Interviewer: The target is an HTH OST-type domain-containing protein from Actinomycetes: MTVEIEGVTEPAMFRDLAKALDALWVSLRALPLGSYQYEAYKDFFGPDAAERVAEFLERDGRLDLSFSMSGRSHLVRVHRAKKAAA

The starting binder is an antibody Fv: VH: EVQLLESGGGLVQPGGSLRLSCAASGFTFSDYEMSWVRQAPGKGLEWVSSITSSGSSTYYADSVKGRFTISRDNSKNTLYLQMNSLRAEDTAVYYCARDYYDDGYGGLFMDVWGQGTTVTVSS VL: QAVLTQPASLSASPGASASLTCTLRSGIIVGLNMIYWYQQKPGSPPQYLLRYPTDPYKQQGSGVPSRFSGSKDASANAGILLISGLQSEDEADYYCMIQNSGSDVFGGGTKLTVL

Computed backbone of the complex, before any changes:
């Protein structure tokens, strides 16, 4: 499953959902998140994260992750890659 | 005692302007972010705008971007909302709220609310 | 599609419990969000009640009775406000709120009637 991730860094394309989620977690855990939010994301990116996210993408077409730091909410989108132009 | 008191509401025609004020007391105003939240008659709460403690950054709901401007004067302990190009759907009670920093989450929530001031936009 | 959905009304008897739900839109995960709850009595401004998950050092808003508590139902993708031992003064509108995508987002509110 090819996915695009946008929001935390420059938009990026991944052919492997598990690798995409690992990269995303590395980026998120480097941020000054609050303790509750850190633990919630740690659990979410734990074992079987790719299966969980794949279910959201099949059902909803995308997954919106909204996180807060320093009083601000930020958006990360994980969605199926658009079909490349021929 | 922490208090927020809004004023400046009234009746205005569509396309008109109003400036709301919120007088703060009982706390160090310059330490807190502030928000405006509105409630249309018989309806729920809608976040309108927020401003950082220094006034350096402002945030708006999509429904008011480009028409409303939030500001503050920390020397007068006062929050403002300039409302331009008013529409019938802007009719509401407007509440001033103090934002509390939720350090376990990294976000903000409104721990103290004012009494509200009523804005009516009708032709 | 609304970001947060609350039932418009709920009735319960004095002394009973009321369970107020706040359902997040598909694609938003309740377990990753802090759920804030506000009470609004007729003719009054809203008042902060609590958040869930709770802060170990601050459990409730100022003056909020311990019979108010929060939880989540992951299978329903919902936050829950539980009010036990209902009293007549609990009759009010209740709003949930989350921070999402750069905004503060409220649910539509539930009017609780105590009969």
């Amino acid at each position: 499953m090819t996915v695009e991730i946008e929001g935390v860094t420059e938009p990026a394309m991944f052919r492997d959902l598990a690798k995409a989620l690992d990269a995303l977690w590395v980026s998120l855990r480097a941020l000054p998140l609050g303790s509750y939010q850190y633990e919630a994301y740690k659990d979410f990116f734990g074992p079987d994260a790719a299966e969980r996210v794949a279910e959201f993408l099949e059902r909803d077409g995308r997954l919106d992750l909204s996180f807060s730091m320093s009083g601000r909410s930020h958006l990360v989108r994980v969605h199926r890659a658009k079909k490349a132009a021929a | 005692e922490v208090q927020l008191l809004e004023s400046g509401g009234g009746l205005v025609q569509p396309g008109g302007s109003l400036r709301l004020s919120c007088a703060a007391s009982g706390f160090t105003f310059s330490d807190y972010e502030m928000s405006w939240v509105r409630q249309a008659p018989g309806k729920g709460l809608e976040w309108v705008s927020s401003i950082t403690s220094s006034g350096s950054s402002t945030y708006y709901a999509d429904s008011v971007k480009g028409r409303f401007t939030i500001s503050r004067d920390n020397s007068k302990n006062t929050l403002y909302l300039q409302m331009n190009s008013l529409r019938a759907e802007d009719t509401a009670v407007y509440y001033c709220a103090r934002d509390y920093y939720d350090d376990g989450y990294g976000g903000l929530f409104m721990d103290v609310w004012g009494q509200g001031t009523t804005v009516t936009v009708s032709s | 599609q609304a970001v947060l959905t609350q039932p418009a009304s709920l009735s319960a008897s004095p002394g009973a419990s009321a369970s107020l739900t706040c359902t997040l839109r598909s694609g938003i995960i309740v377990g990753l969000n802090m759920i804030y709850w506000y009470q609004q009595k007729p003719g009054s401004p809203p008042q902060y009640l609590l958040r869930y998950p709770t802060d170990p050092y601050k459990q409730q808003g100022s003056g909020v009775p311990s019979r108010f508590s929060g939880s989540k139902d992951a299978s329903a993708n919902a936050g829950i406000l539980l009010i036990s031992g209902l009293q007549s003064e609990d009759e009010a509108d209740y709003y949930c709120m989350i921070q999402n995508s750069g905004s503060d987002v409220f649910g539509g509110g539930t009017k609780l009637t105590v009969l």

Where do they meet?

Designer: The site spans helices, strands and a loop. H: and L: mark the binder's heavy and light chains, each numbered sequentially; target residues have no prefix.

In CDR-H3, the backbone of H:Gly104 hydrogen-bonds to that of Ser35 and Tyr36, and H:Gly106 does likewise with Met69, Ser70 and Gly71. H:Glu33 and H:Tyr59 hold Arg72. CDR-L1 covers a hydrophobic patch around Phe44 and Phe56, while CDR-L3 bonds to Ser66, Ser68 and Ser73 on the strands. All structures and outcomes here are computed, not measured in an assay.

Interviewer: Which way does H:G106V/L:L32F/L:N33A shift affinity?

Designer: Likely far downward, with no reliable binding pose. Valine may distort the backbone bonding of H:Gly106, and phenylalanine may crowd the place of L:Leu32 against Ala40, Tyr41 and Phe44. L:Asn33 has no stable contact to lose. The three effects cannot be separated.

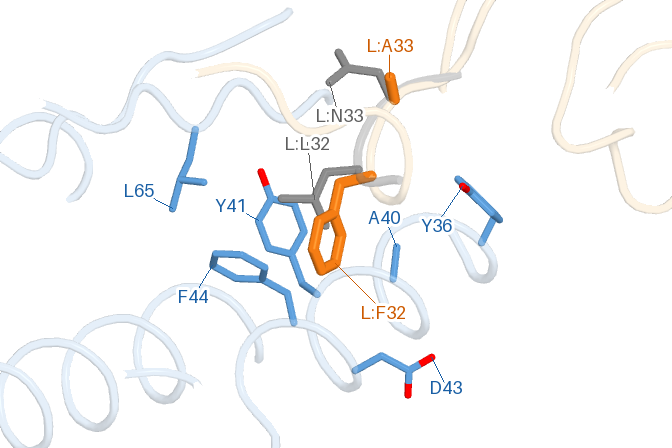
L:L32F/L:N33A is overlaid on the earlier pose near Ala40, Tyr41 and Phe44, with old side chains gray, new ones orange and target residues blue. Here and below, any dashes link polar atoms that lie close in one sampled model; a bond that most other predictions lack is treated as absent in the text.

Interviewer: Does H:G107I/L:N100E help, hurt or do neither?

Designer: It is predicted to hurt badly. H:Gly107 only grazes Ser68 and Gly71, as L:Asn100 does Ser66 and Ser73. Added bulk or charge may fit poorly there, but the new complex is too uncertain to tell.

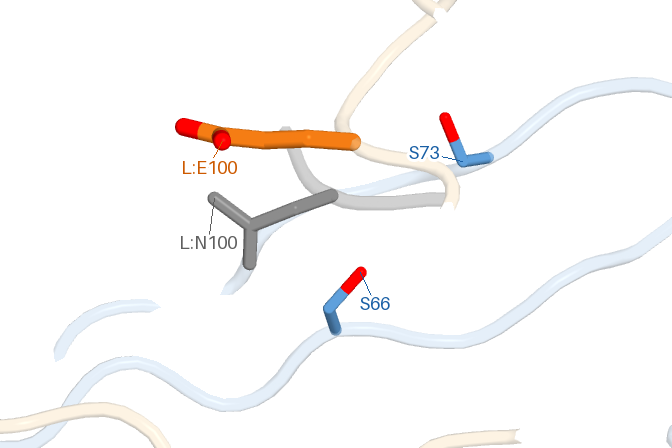
L:N100E is shown with Ser66 and Ser73.

Interviewer: Characterise the binding outcome of H:D103G/H:G107N.

Designer: Severely impaired, by prediction, with no dependable pose. H:Asp103 merely brushes Gly34, and H:Gly107 also makes little contact. Adding one glycine and removing another may change the shape CDR-H3 prefers.

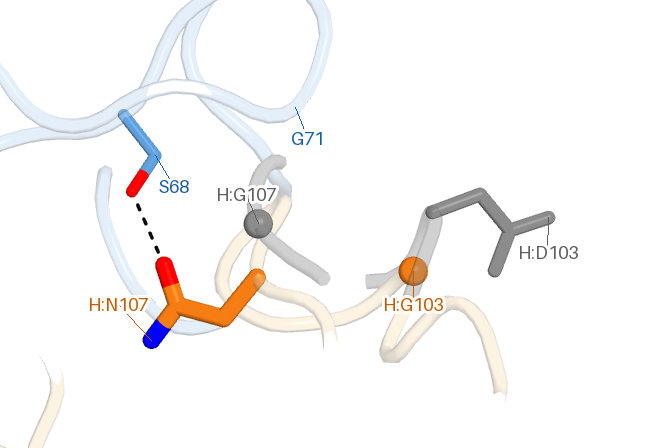
H:D103G/H:G107N is shown with Ser68 and Gly71.

Interviewer: How does H:Y105T/L:P53Y/L:N100L change affinity?

Designer: It probably lowers it greatly, and the binder's placement becomes uncertain. H:Tyr105 lies against Gln37 and Ser68, a span threonine is unlikely to cover. The other substitutions alter faint contacts, including that of L:Pro53 with Tyr36, but could share the blame.

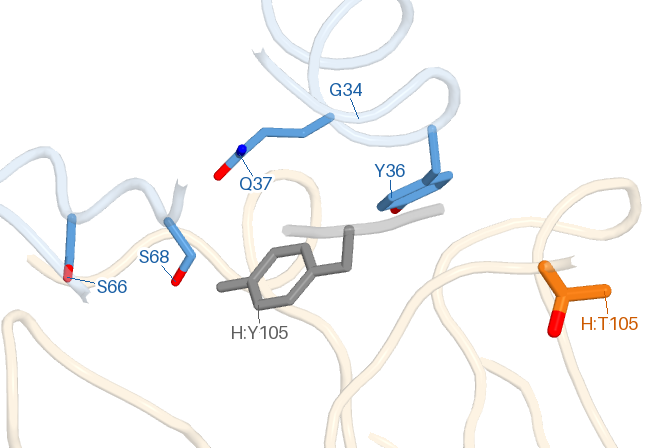
H:Y105T is overlaid on the earlier pose near Tyr36, Gln37 and Ser68.

Interviewer: True or false: H:G107S would impair recognition.

Designer: False; predicted recognition improves, making this the best design so far. Serine grazes Ser68 and Gly71 just as glycine does, so the benefit may be indirect. H:Tyr105 now meets Tyr36 while L:Met34 leaves it, and L:Gln99 and L:Gly102 gain bonds to the backbones of Gly71 and Ser73, respectively.

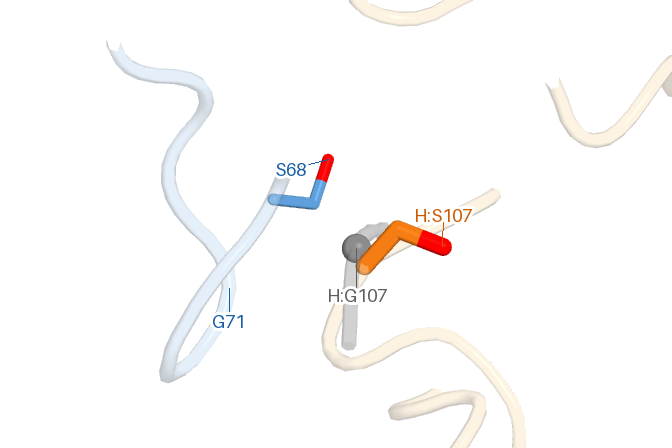
H:G107S is shown with Ser68 and Gly71.

Interviewer: From there, which way does H:Y59E/L:S103L move affinity?

Designer: Likely steeply downward, leaving no trustworthy pose. The aromatic ring of H:Tyr59 rests against Arg72, and glutamate may be a poor replacement despite its complementary charge. Leucine could also be too large where L:Ser103 skims Ser73.

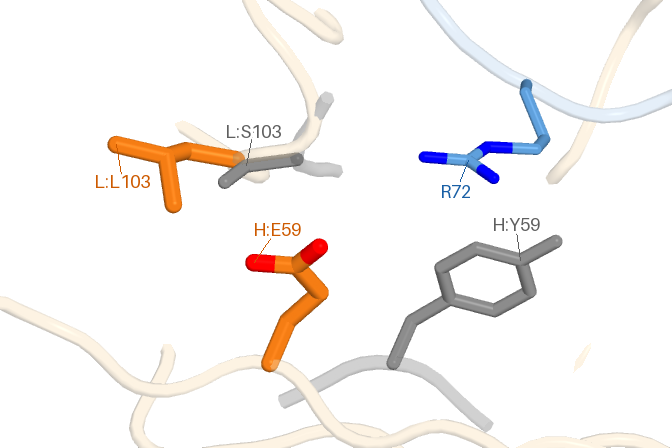
H:Y59E/L:S103L is shown with Arg72.

Interviewer: How would you rate L:I29V?

Designer: It hurts predicted binding. Valine, one carbon smaller, still touches Phe44 and Phe56. L:Gly27 gains bonds to Asp60 and Asp64, while H:Gly106 loses its bond to Ser70. These mixed changes do not clearly explain the drop.

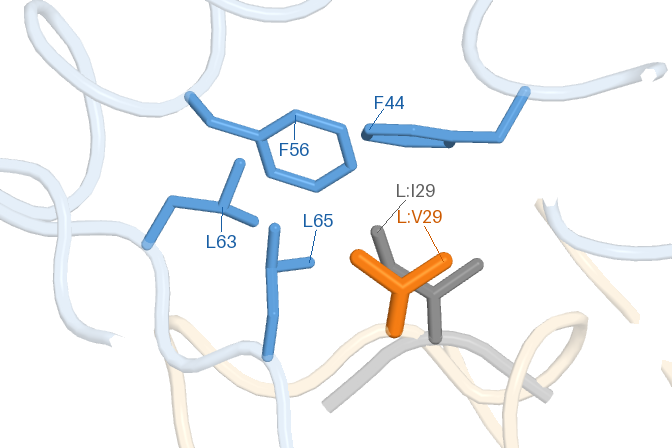
L:I29V is shown with Phe44, Phe56, Leu63 and Leu65.

Interviewer: What is the binding outcome of H:S107G/L:N100F?

Designer: Improved binding is predicted, and this becomes the best design so far. Where asparagine hardly reaches the strands, L:Phe100 lies against Asp64, Ser66 and Leu75, and its backbone bonds to Ser73. L:Arg25 gains a salt bridge to Asp64, though it nears the like-charged Arg62, and L:Gly27 bonds to the Asp64 backbone. Hydrogen bonds to Arg59 and Ser66 are lost.

Since H:Gly107 is restored, L:N100F is the only difference from the start and earns the credit for the gain over it. The broad ring probably covers strand surface that asparagine leaves exposed.

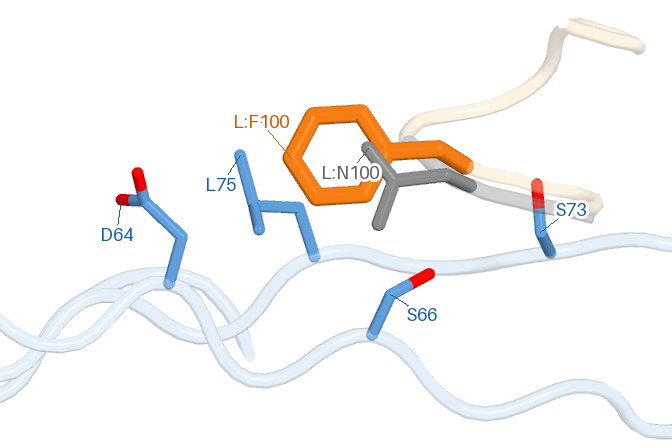
L:N100F is shown with Asp64, Ser66, Ser73 and Leu75.

Interviewer: What does H:L108Q/L:P53W/L:D55W do to affinity?

Designer: It probably lowers it sharply. L:Trp53 reaches Tyr36, Gln37 and Ala40, but L:Trp55 gives up the aspartate's hydrogen bonds to Tyr36 and finds no lasting contact. H:Gln108 still meets Gly71, now with a polar side chain. The culprit is unclear, but more contact does not guarantee a better design.

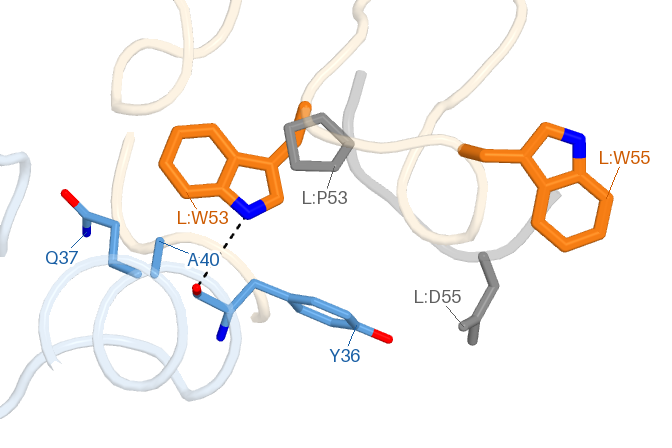
L:P53W/L:D55W is shown with Tyr36, Gln37 and Ala40.

Interviewer: True or false: L:P53I/L:F100Q/L:G102Y would impair recognition.

Designer: True; modelled recognition suffers greatly, and no credible pose emerges. Glutamine removes the ring lying on the strands, and tyrosine may disturb the backbone pairing of L:Gly102 with Ser73. Isoleucine's effect near Tyr36 cannot be singled out.

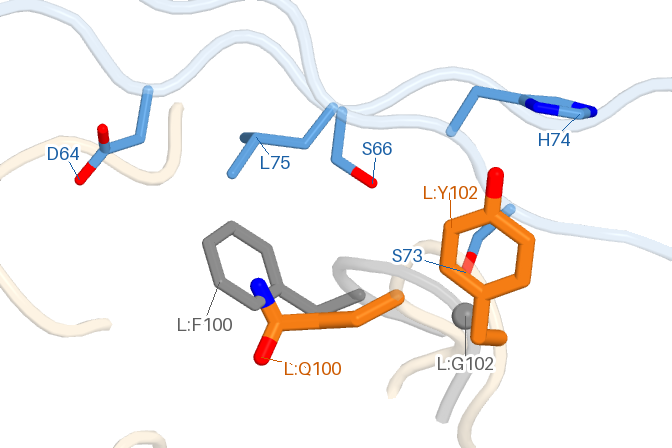
L:F100Q/L:G102Y is overlaid on the earlier pose near Asp64, Ser66, Ser73 and Leu75.

Interviewer: Predict the direction of affinity for H:E33P/L:S26R/L:F100L.

Designer: Likely far downward, with the binding geometry unresolved. Proline cannot keep the salt bridge from H:Glu33 to Arg72, and leucine offers less surface than L:Phe100. Arginine also adds bulk where L:Ser26 meets Asp60. Any of these could matter.

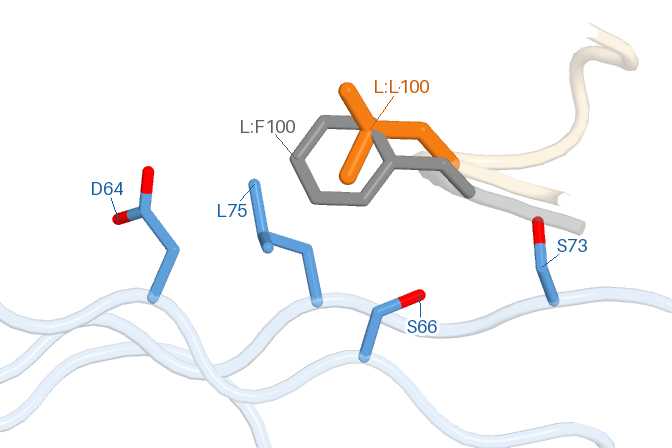
L:F100L is shown with Asp64, Ser66, Ser73 and Leu75.

Interviewer: Rate L:G27P: helps, hurts or neutral?

Designer: It hurts predicted binding severely. Proline touches Phe56, Asp60 and Arg62 through Asp64, but glycine's backbone bond to Asp64 disappears, as does the L:Arg25 salt bridge. Proline has no amide hydrogen and restricts the backbone, which probably spoils this loop's fit to the strand.

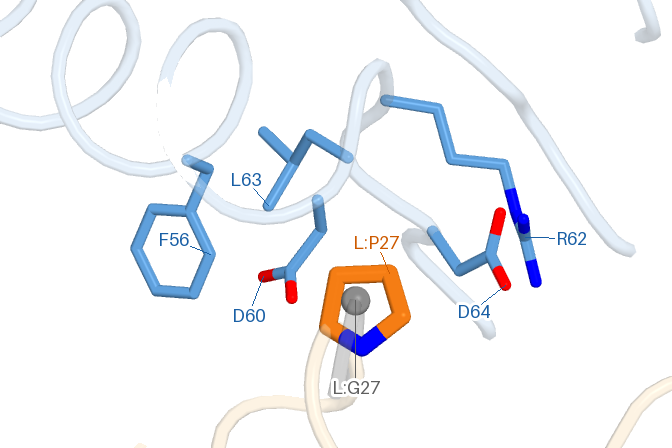
L:G27P is shown with Phe56, Asp60, Arg62, Leu63 and Asp64.

Interviewer: How would you characterise H:S50N/H:Y59E/H:Y105I?

Designer: Impaired binding is expected. H:Asn50 turns a faint contact with Arg72 into a hydrogen bond, and H:Glu59 stays against that arginine. H:Ile105 trades tyrosine's packing at Gln37 and Ser68 for a backbone bond to Tyr36. CDR-L1 gains bonds to Tyr36 and Gln37, but H:Gly106 loses its hold on Met69 through Gly71, a loss that may outweigh the gains.

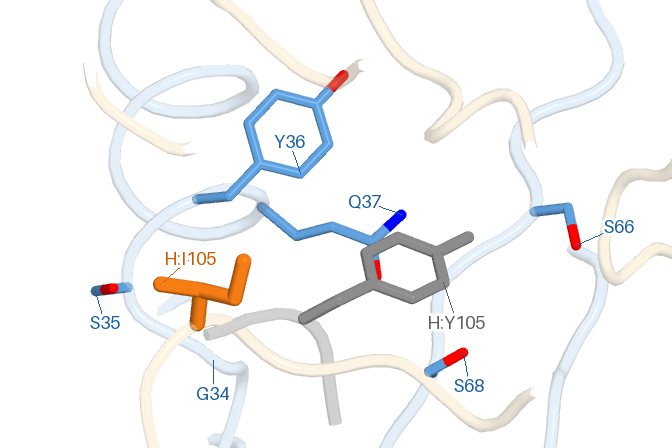
H:Y105I is shown with Tyr36, Gln37 and Ser68.

Interviewer: How does L:P56S change affinity?

Designer: It probably leaves it about the same. Neither residue contacts the target consistently. L:Asp55 loses its hydrogen bonds to Tyr36 while L:Tyr57 settles against that ring, suggesting those bonds are replaceable.

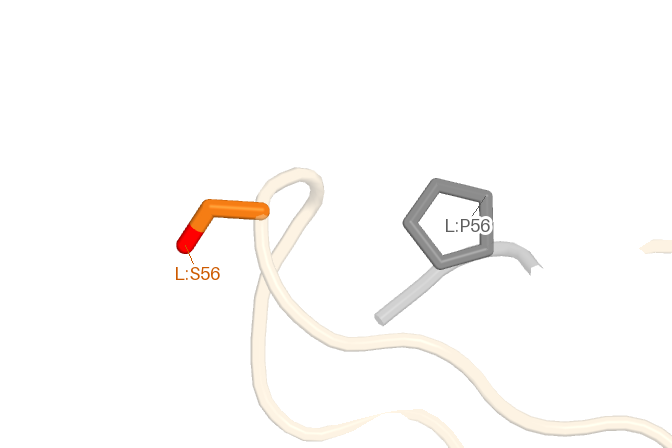
L:P56S is shown with the old binder overlaid on the new pose and no target residue close enough to draw.

Interviewer: True or false: L:S101L would impair recognition.

Designer: True; predicted recognition is much poorer. Leucine keeps serine's backbone bond to Ser73 and its contact with Leu75. However, L:Phe100 comes away from Asp64 and Leu75, and L:Gly102 loses its backbone pairing with Ser73. The larger side chain seems to displace its neighbours.

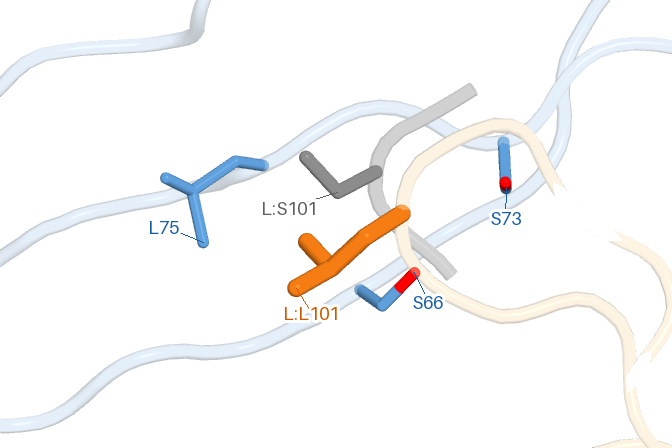
L:S101L is shown with Ser66, Ser73 and Leu75.

Interviewer: Which way does L:T54S/L:Q99A/L:S103A shift affinity?

Designer: Neither way; it is likely about unchanged. The bonds from L:Gln99 to Ser68 and Gly71 go, but H:Tyr105 now bonds to Ser68, and the backbones of L:Ala99 and L:Ser101 to Ser66, perhaps compensating. L:Ser54 and L:Ala103 remain at the fringe, by Tyr36 and Ser73. These substitutions are not kept.

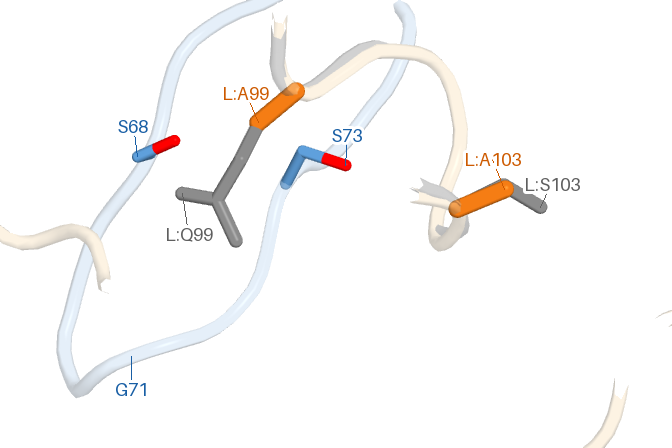
L:Q99A/L:S103A is shown with Ser68, Gly71 and Ser73.

Interviewer: Does L:I29A/L:P53F/L:S101A help, hurt or do neither?

Designer: It helps predicted binding, and all three are kept. L:Phe53 covers Tyr36, Gln37 and Ala40, where proline only brushes Tyr36. L:Ala101 retains the Ser73 and Leu75 contacts and adds a backbone bond to Ser66. L:Ala29 keeps Phe56 but gives up Phe44 and Leu63.

Elsewhere, L:Tyr57 meets Tyr36 and L:Gly27 bonds to Asp60, while H:Gly106 holds only Gly71. The new aromatic packing plausibly contributes, but no substitution is isolated, and tryptophan reaches the same residues in a much poorer variant.

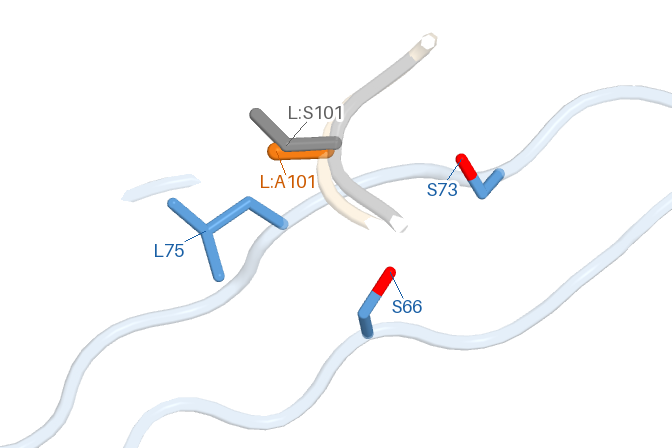
L:S101A is shown with Ser66, Ser73 and Leu75.

Interviewer: Which design is best overall?

Designer: That last one, which carries L:I29A/L:P53F/L:N100F/L:S101A. It is predicted to bind far better than the start, with a confidently modelled interface.

Its sequence is: VH: EVQLLESGGGLVQPGGSLRLSCAASGFTFSDYEMSWVRQAPGKGLEWVSSITSSGSSTYYADSVKGRFTISRDNSKNTLYLQMNSLRAEDTAVYYCARDYYDDGYGGLFMDVWGQGTTVTVSS VL: QAVLTQPASLSASPGASASLTCTLRSGIAVGLNMIYWYQQKPGSPPQYLLRYFTDPYKQQGSGVPSRFSGSKDASANAGILLISGLQSEDEADYYCMIQFAGSDVFGGGTKLTVL

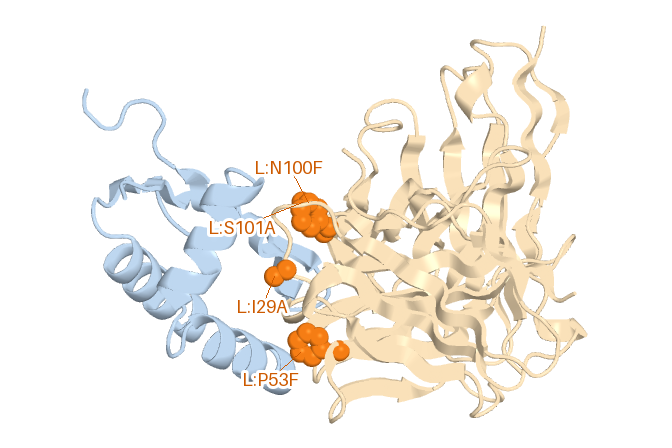
The final complex shows the target in pale blue and the binder in pale orange, with the side chains of L:I29A/L:P53F/L:N100F/L:S101A as orange spheres.

Interviewer: What does this target want from a binder?

Designer: The predictions most clearly favor an aromatic ring, L:Phe100, on the strand surface at Asp64, Ser66 and Leu75, with a small neighbour such as L:Ala101 or L:Ser101. On the helices, the favored design uses the hydrophobic L:Leu32 and L:Phe53. L:Ala29 works in that combination, although valine there does worse on its own, so smaller is no general rule.

The predictions also favor keeping the glycines that bond backbone to backbone: L:Gly27, L:Gly102, H:Gly104 and H:Gly106. The best design retains acidic H:Glu33 and aromatic H:Tyr59 at Arg72, and H:Tyr105 across Gln37 and Ser68. Of these, only L:Gly27 is varied alone.

They argue against proline in place of L:Gly27 and leucine in place of L:Ser101 and, less certainly, against residues larger than serine in place of H:Gly107. Added bulk seems to pay only where the loops can still hydrogen-bond to the target's backbone.